Recognition of Ribonuclease VapC1 by a Designed Nanobody

The target was ribonuclease VapC1 of Mycobacterium tuberculosis: MDECVVDAAAVVDALAGKGASAIVLRGLLKESISNAPHLLDAEVGHALRRAVLSDEISEEQARAALDALPYLIDNRYPHSPRLIEYTWQLRHNVTFYDALYVALATALDVPLLTGDSRLAAAPGLPCEIKLVR

The starting nanobody was: QVQLQESGGGLVQPGGSLRLSCAASGDTFSKNIMGWYRQAPGHQRELVAVKFRGPRTIYTESVKGRFTISRDNARKMVYLQMNSLKPEDTAVYYCNALILSASRLRVEEYDYWGQGTQVTVSS

Here is the predicted structure of the unmutated complex.
């Protein structure tokens, strides 16, 4: 896998996770060109906030993850009218937030790297899904 | 620079079929995201079908099962097979080529459009 789109759950796991999936995700991201819509940064920040408030991670871990985030993901894409058009066409398959990552992966012709098994099982998606749990 | 020329539009009765063709110029055809869009009077241009660089396609809901987009990279052609045509399909149909260019500094999108071909569906 030379290039991928990555979703927020996979990025949070790579940045702050402790299990085998985190090790795999860090390795995959190190060896590939990673892409995401700008939405990624807000979603990662939200997930880290939730994890701190629920005592799943420390404030220090969340700060370290936020500091690393700009360097983990190589390319960020604006939510251009064209990307939104592609995303909208997927509204019957997945949520709009998920569709944004799927549409980007489809447009770039690269797999979507995710930890979400529900997304990986969704029918009718126009991109390849690579599930890492 | 990409130039696009559509053909195959015309007048057809409801239930009929048409095949639109788009001839593309340029050396990057296989890397282009090719699409068909349409615009009816008083409406915004809307996506009809997109053929991505790989095998993937997207269709607007109202044409699924009736329209098929295809491409021939060797001939630099994109086609739209339109079956079971309805009066609501009446519009000018535009061929589109989208080129995505990514660098360390920015991501750029380059759009190219044809002049359009009229499709009219009426009894």

The site centred on a target helix bearing Arg82, Glu85, Tyr86, Gln89 and Leu90. Around it lay the target's helical stretch from Thr106 to Leu108, its strand from Asn75 to Tyr77, and loop residues including Ser80 and Pro126. The nanobody met this surface with its framework and all three binding loops (CDRs). Numbering is sequential along each chain, with no antibody scheme applied.

Structures and outcomes alike were computed, not measured, so every effect on binding is a prediction. Each trial mutated the incumbent, the best design to that point, and was compared with it.

1. Val107→Pro altered a CDR3 residue that rested against target Tyr77. The variant scored below the starting design, which was retained. It could not be placed reliably on the target, so contacts offered no explanation, although proline's backbone constraint may have disturbed the loop.

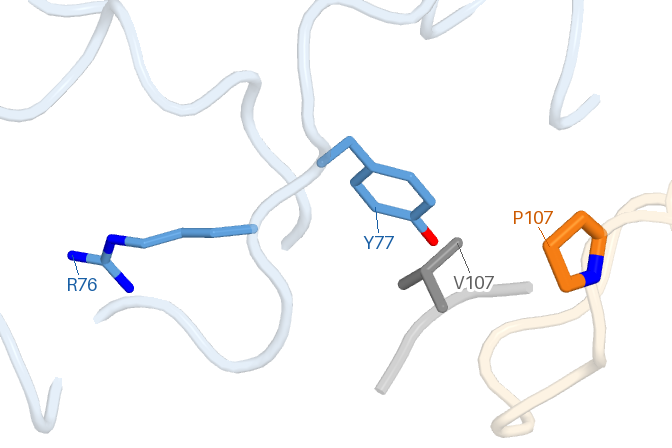
Val107→Pro near target Arg76 and Tyr77, with the variant superimposed on the earlier pose, the old side chain gray, the new one orange and target residues blue. These views use one predicted model apiece and draw its polar contacts as dashes; the text counts only contacts that most of the models share.

2. Ile58→Met changed a CDR2 residue lying against target Tyr86 and Gln89. The mutation was expected to enhance affinity greatly, and the variant became the incumbent. Methionine kept both partners and also reached target Leu90, suggesting that a longer, unbranched chain fitted the helix surface better. The gain came despite the loss of contacts from binder Arg53 and Gly54 to target Ala107, Leu108 and Asp109.

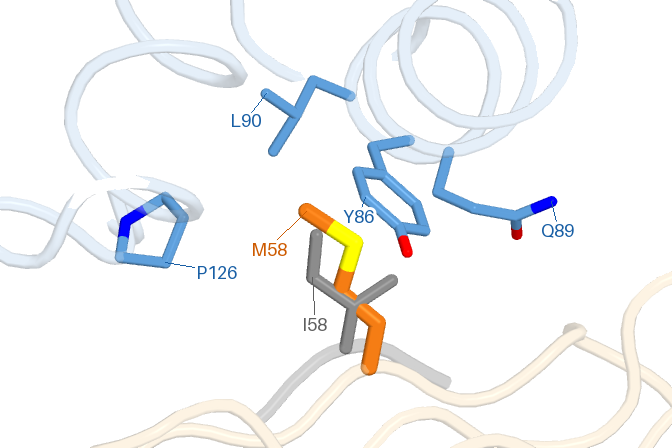
Ile58→Met with target Tyr86, Gln89, Leu90 and Pro126.

3. Asp111→Ser replaced the CDR3 residue that lay against target Arg82 and formed a salt bridge with it. The variant came out behind in the prediction. Serine hydrogen-bonded to the arginine, as did binder Asn96, but these neutral partners probably could not replace a complementary charge.

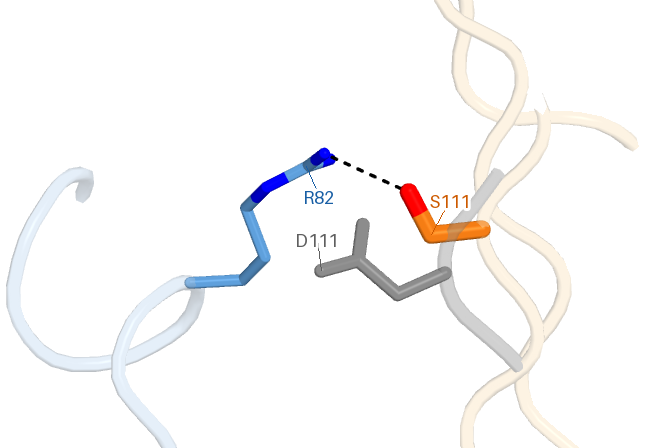
Asp111→Ser with target Arg82.

4. Val107→Pro was tried again, now alongside Met58, at the same contact with target Tyr77. It scored far below the incumbent. Proline made no persistent contact, although binder Leu100 now met target Tyr77 and Ala107. Losing valine's nonpolar contact, perhaps with a change in loop shape, was the likely cost.

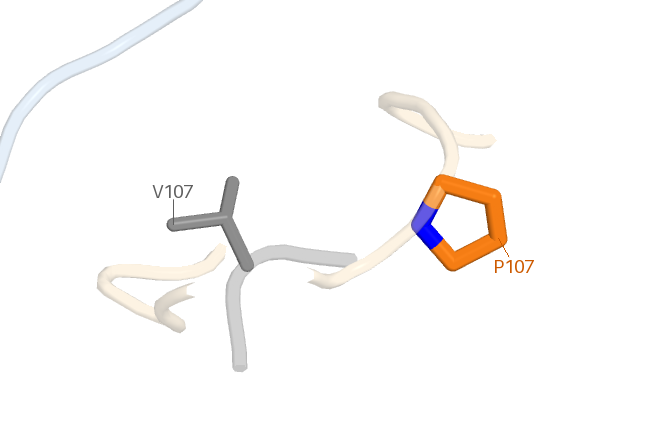
Val107→Pro, with the old binder superimposed on the new pose and no target residue near enough to draw.

5. Val50→Leu enlarged a CDR2 side chain touching target Tyr86. This was expected to reduce affinity sharply. Leucine still met the tyrosine, and binder Ile33 joined it there, but binder Leu47 lost that contact. The extra bulk may have upset a close fit around the ring.

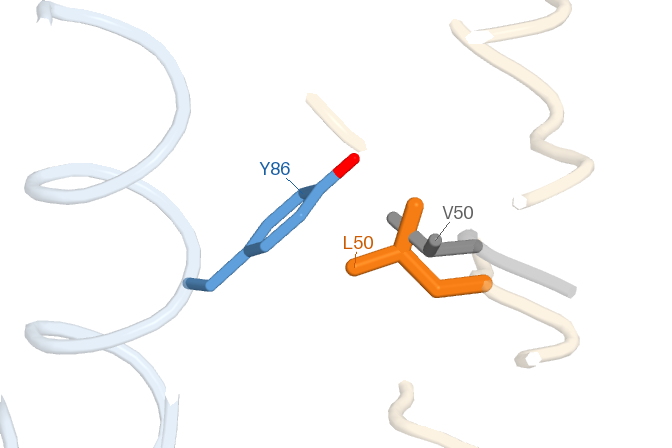
Val50→Leu with target Tyr86.

6. Asp111→Gln put an amide in place of the carboxylate paired with target Arg82. The prediction left this variant far behind. Glutamine lay along the arginine and hydrogen-bonded to it, but the salt bridge was gone, as were the contacts of binder Trp113 with Arg82 and binder Leu47 with target Tyr86. As with serine, the missing charge was a plausible cause.

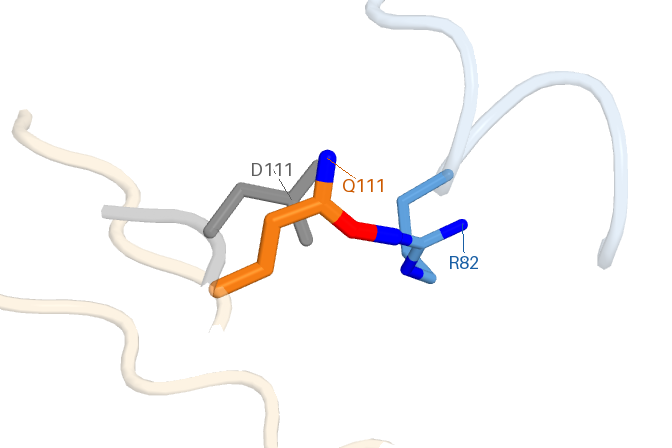
Asp111→Gln with target Arg82.

7. Phe52→Tyr/Arg104→Lys changed two loops. In CDR2, Phe52 sat against target Tyr86, Thr106 and Ala107, while Arg104 in CDR3 had no regular partner. The pair scored far below the incumbent, and no dependable model of the complex emerged. An added hydroxyl might have fitted poorly at position 52, but neither mutation could be singled out.

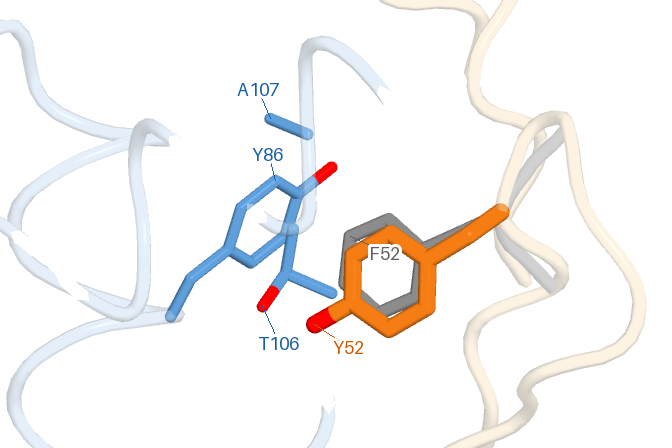
Phe52→Tyr with target Tyr86, Thr106 and Ala107.

8. Ala102→Val/Asp111→Glu enlarged two CDR3 residues: the alanine grazed target Asn75 and Tyr77, and the aspartate paired with target Arg82. Together they were expected to reduce affinity. Valine settled against Tyr77 and glutamate preserved the salt bridge, while binder Leu47 lost contact with target Gln89. Either larger side chain might have shifted the fit.

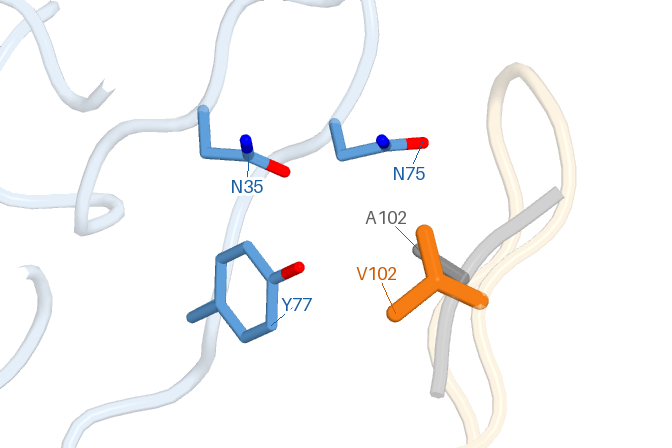
Ala102→Val with target Asn35, Asn75 and Tyr77.

9. Arg53→Leu/Leu100→Val altered a CDR2 arginine that brushed target Ala107, Leu108 and Asp109, and a CDR3 leucine resting on target Leu108. The variant came out far behind in the prediction. Leu53 only skimmed Ala107 and Asp109, while Val100 and binder Ala102 met target Tyr77. Neither mutated position now reached Leu108, which may have mattered, though their effects could not be separated.

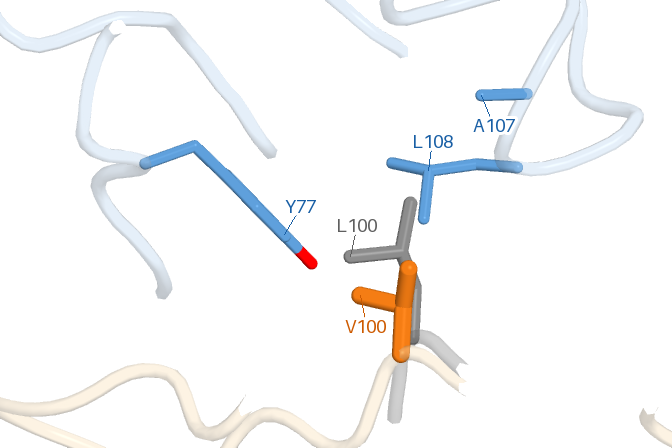
Leu100→Val with target Tyr77, Ala107 and Leu108.

10. Ala102→Val was next made alone, where alanine lightly touched target Asn75 and Tyr77. It scored far below the incumbent. Valine made fuller contact with both, but binder Asp111 no longer lay closely against target Arg82, although their salt bridge remained. Since both variants carrying Val102 fell behind, branched bulk here may have displaced other parts of CDR3.

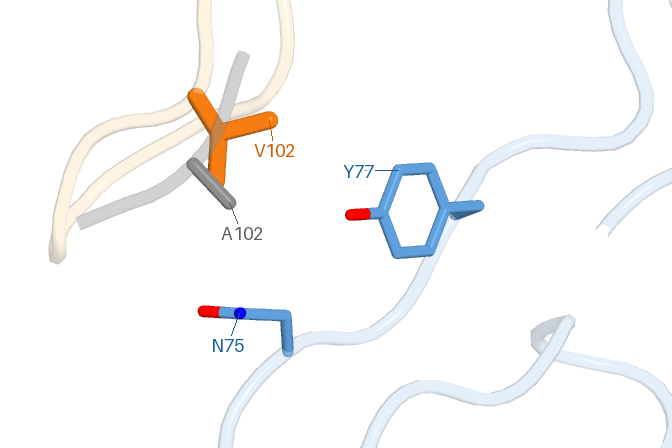
Ala102→Val with target Asn75 and Tyr77.

11. Arg104→Met removed the charge from a CDR3 residue with no lasting target contact. A large reduction in affinity was predicted. Methionine likewise found no partner, and binder Tyr37 gained contact with target Arg82. The contacts did not explain the result.

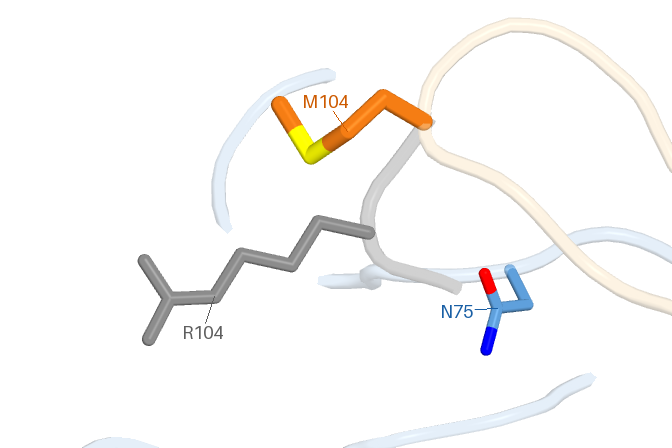
Arg104→Met with target Asn75.

12. Leu105→Gly removed the neighbouring side chain, which also had no consistent contact with the target. The variant came out ahead in the prediction and became the incumbent, carrying Met58 with it. The glycine backbone formed a hydrogen bond to target Asn75. Glycine can adopt backbone angles that other residues disfavor, which may have let the loop approach the strand.

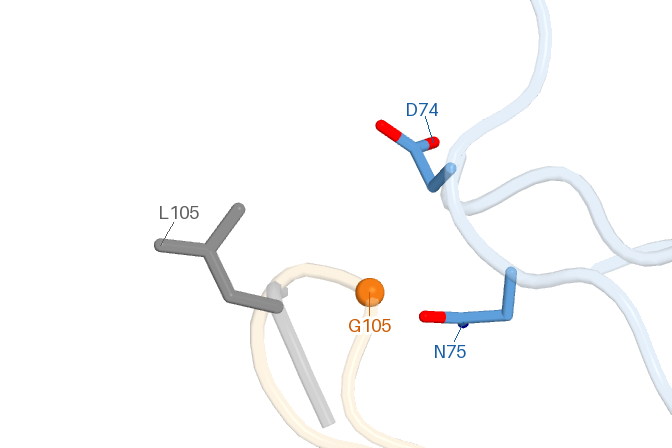
Leu105→Gly with target Asp74 and Asn75.

13. Ile33→Val/Arg56→Ala shortened two side chains. Ile33 in CDR1 touched target Ala107, while Arg56 in CDR2 lay against target Pro126 and Cys127 and hydrogen-bonded to the Pro126 backbone. The variant scored above the incumbent and replaced it. Val33 kept Ala107 and added target Tyr86, Ala56 retained only nonpolar contact with Pro126, and binder Tyr37 lost a hydrogen bond to target Glu85. A better fit may have outweighed the lost hydrogen bonds, but neither mutation was tested alone.

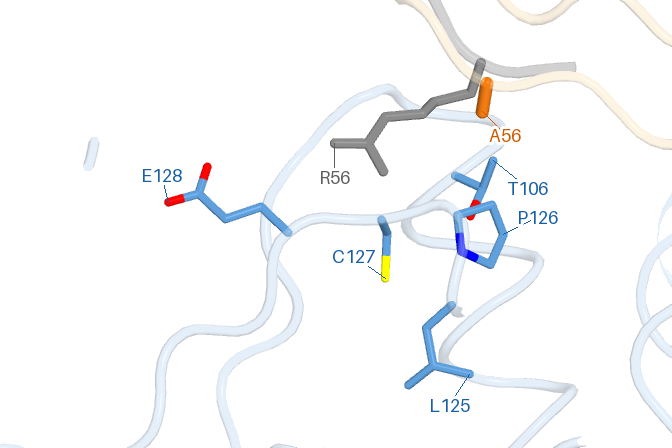
Arg56→Ala with target Thr106, Leu125, Pro126, Cys127 and Glu128.

14. Asp111→Tyr put an aromatic residue at the salt bridge to target Arg82. It was expected to reduce affinity and was not kept. Tyrosine scarcely reached the arginine, binder Trp113 lost contact with it, and binder Leu47 parted from target Tyr86. The return of the hydrogen bond between binder Tyr37 and target Glu85 apparently did not offset the lost charge pair and packing.

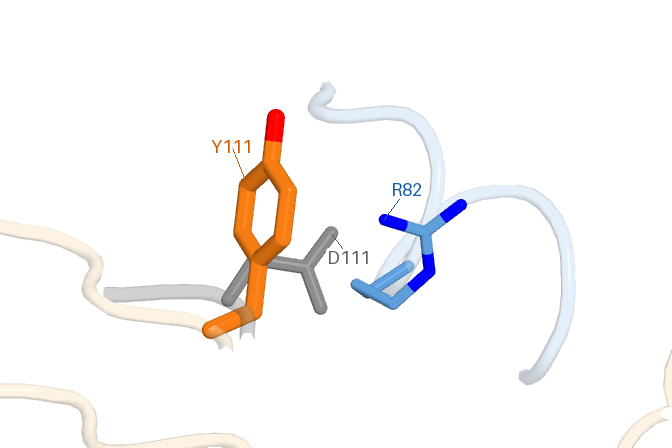
Asp111→Tyr with target Arg82.

15. Leu98→Ile moved the branch point of a CDR3 side chain touching target Arg82 and Tyr86. The variant scored about level with the incumbent, which stayed in place. Isoleucine kept only the Arg82 contact, suggesting that this position contributed little at Tyr86.

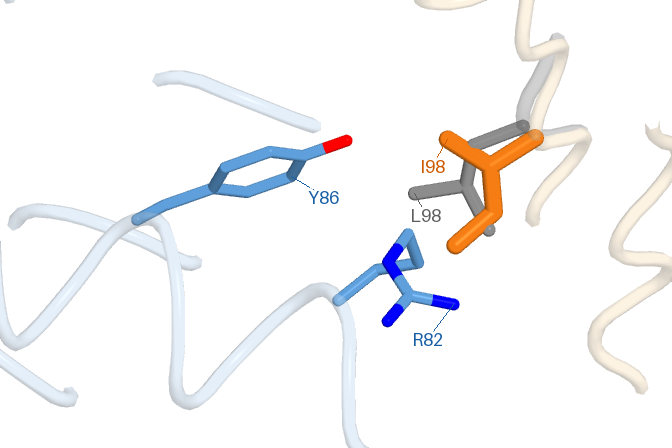
Leu98→Ile with target Arg82 and Tyr86.

The best design came from trial 13 and carried Ile33→Val/Arg56→Ala/Ile58→Met/Leu105→Gly. It scored far above the starting nanobody, and its interface was predicted with confidence. Its sequence was: QVQLQESGGGLVQPGGSLRLSCAASGDTFSKNVMGWYRQAPGHQRELVAVKFRGPATMYTESVKGRFTISRDNARKMVYLQMNSLKPEDTAVYYCNALILSASRGRVEEYDYWGQGTQVTVSS

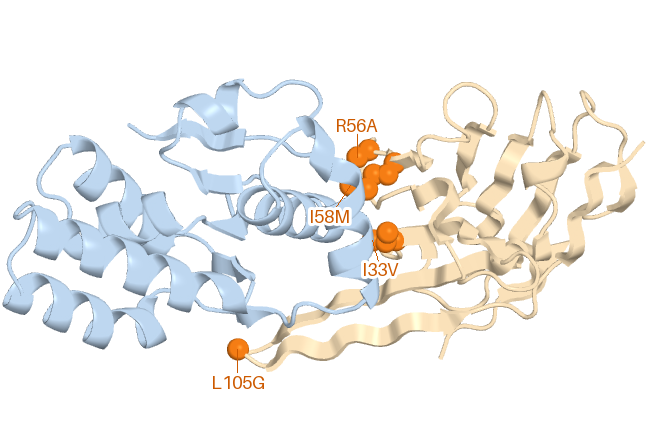
The whole final complex, with the target pale blue, the binder pale orange and the side chains that differ from the start as orange spheres.

Against VapC1, the predictions favored a closely fitted nonpolar cluster around target Tyr86, formed by binder Val33, Leu47, Val50, Phe52, Met58 and Leu98. The clearest gain came from a long, flexible side chain at binder position 58 that also reached target Leu90. Position 50 preferred valine to leucine, position 98 accepted leucine or isoleucine, and smaller residues at 33 and 56 were favored as a pair.

At target Arg82, the predictions favored aspartate at binder position 111. Every neutral replacement fell behind, and glutamate was never tested alone. Along the target strand, they favored binder Gly105 for its backbone hydrogen bond to Asn75, binder Val107 against Tyr77, and a small residue at 102. In the binder, they argued against proline at 107, valine at 102 and methionine at 104, as well as the pairs Phe52→Tyr/Arg104→Lys and Arg53→Leu/Leu100→Val.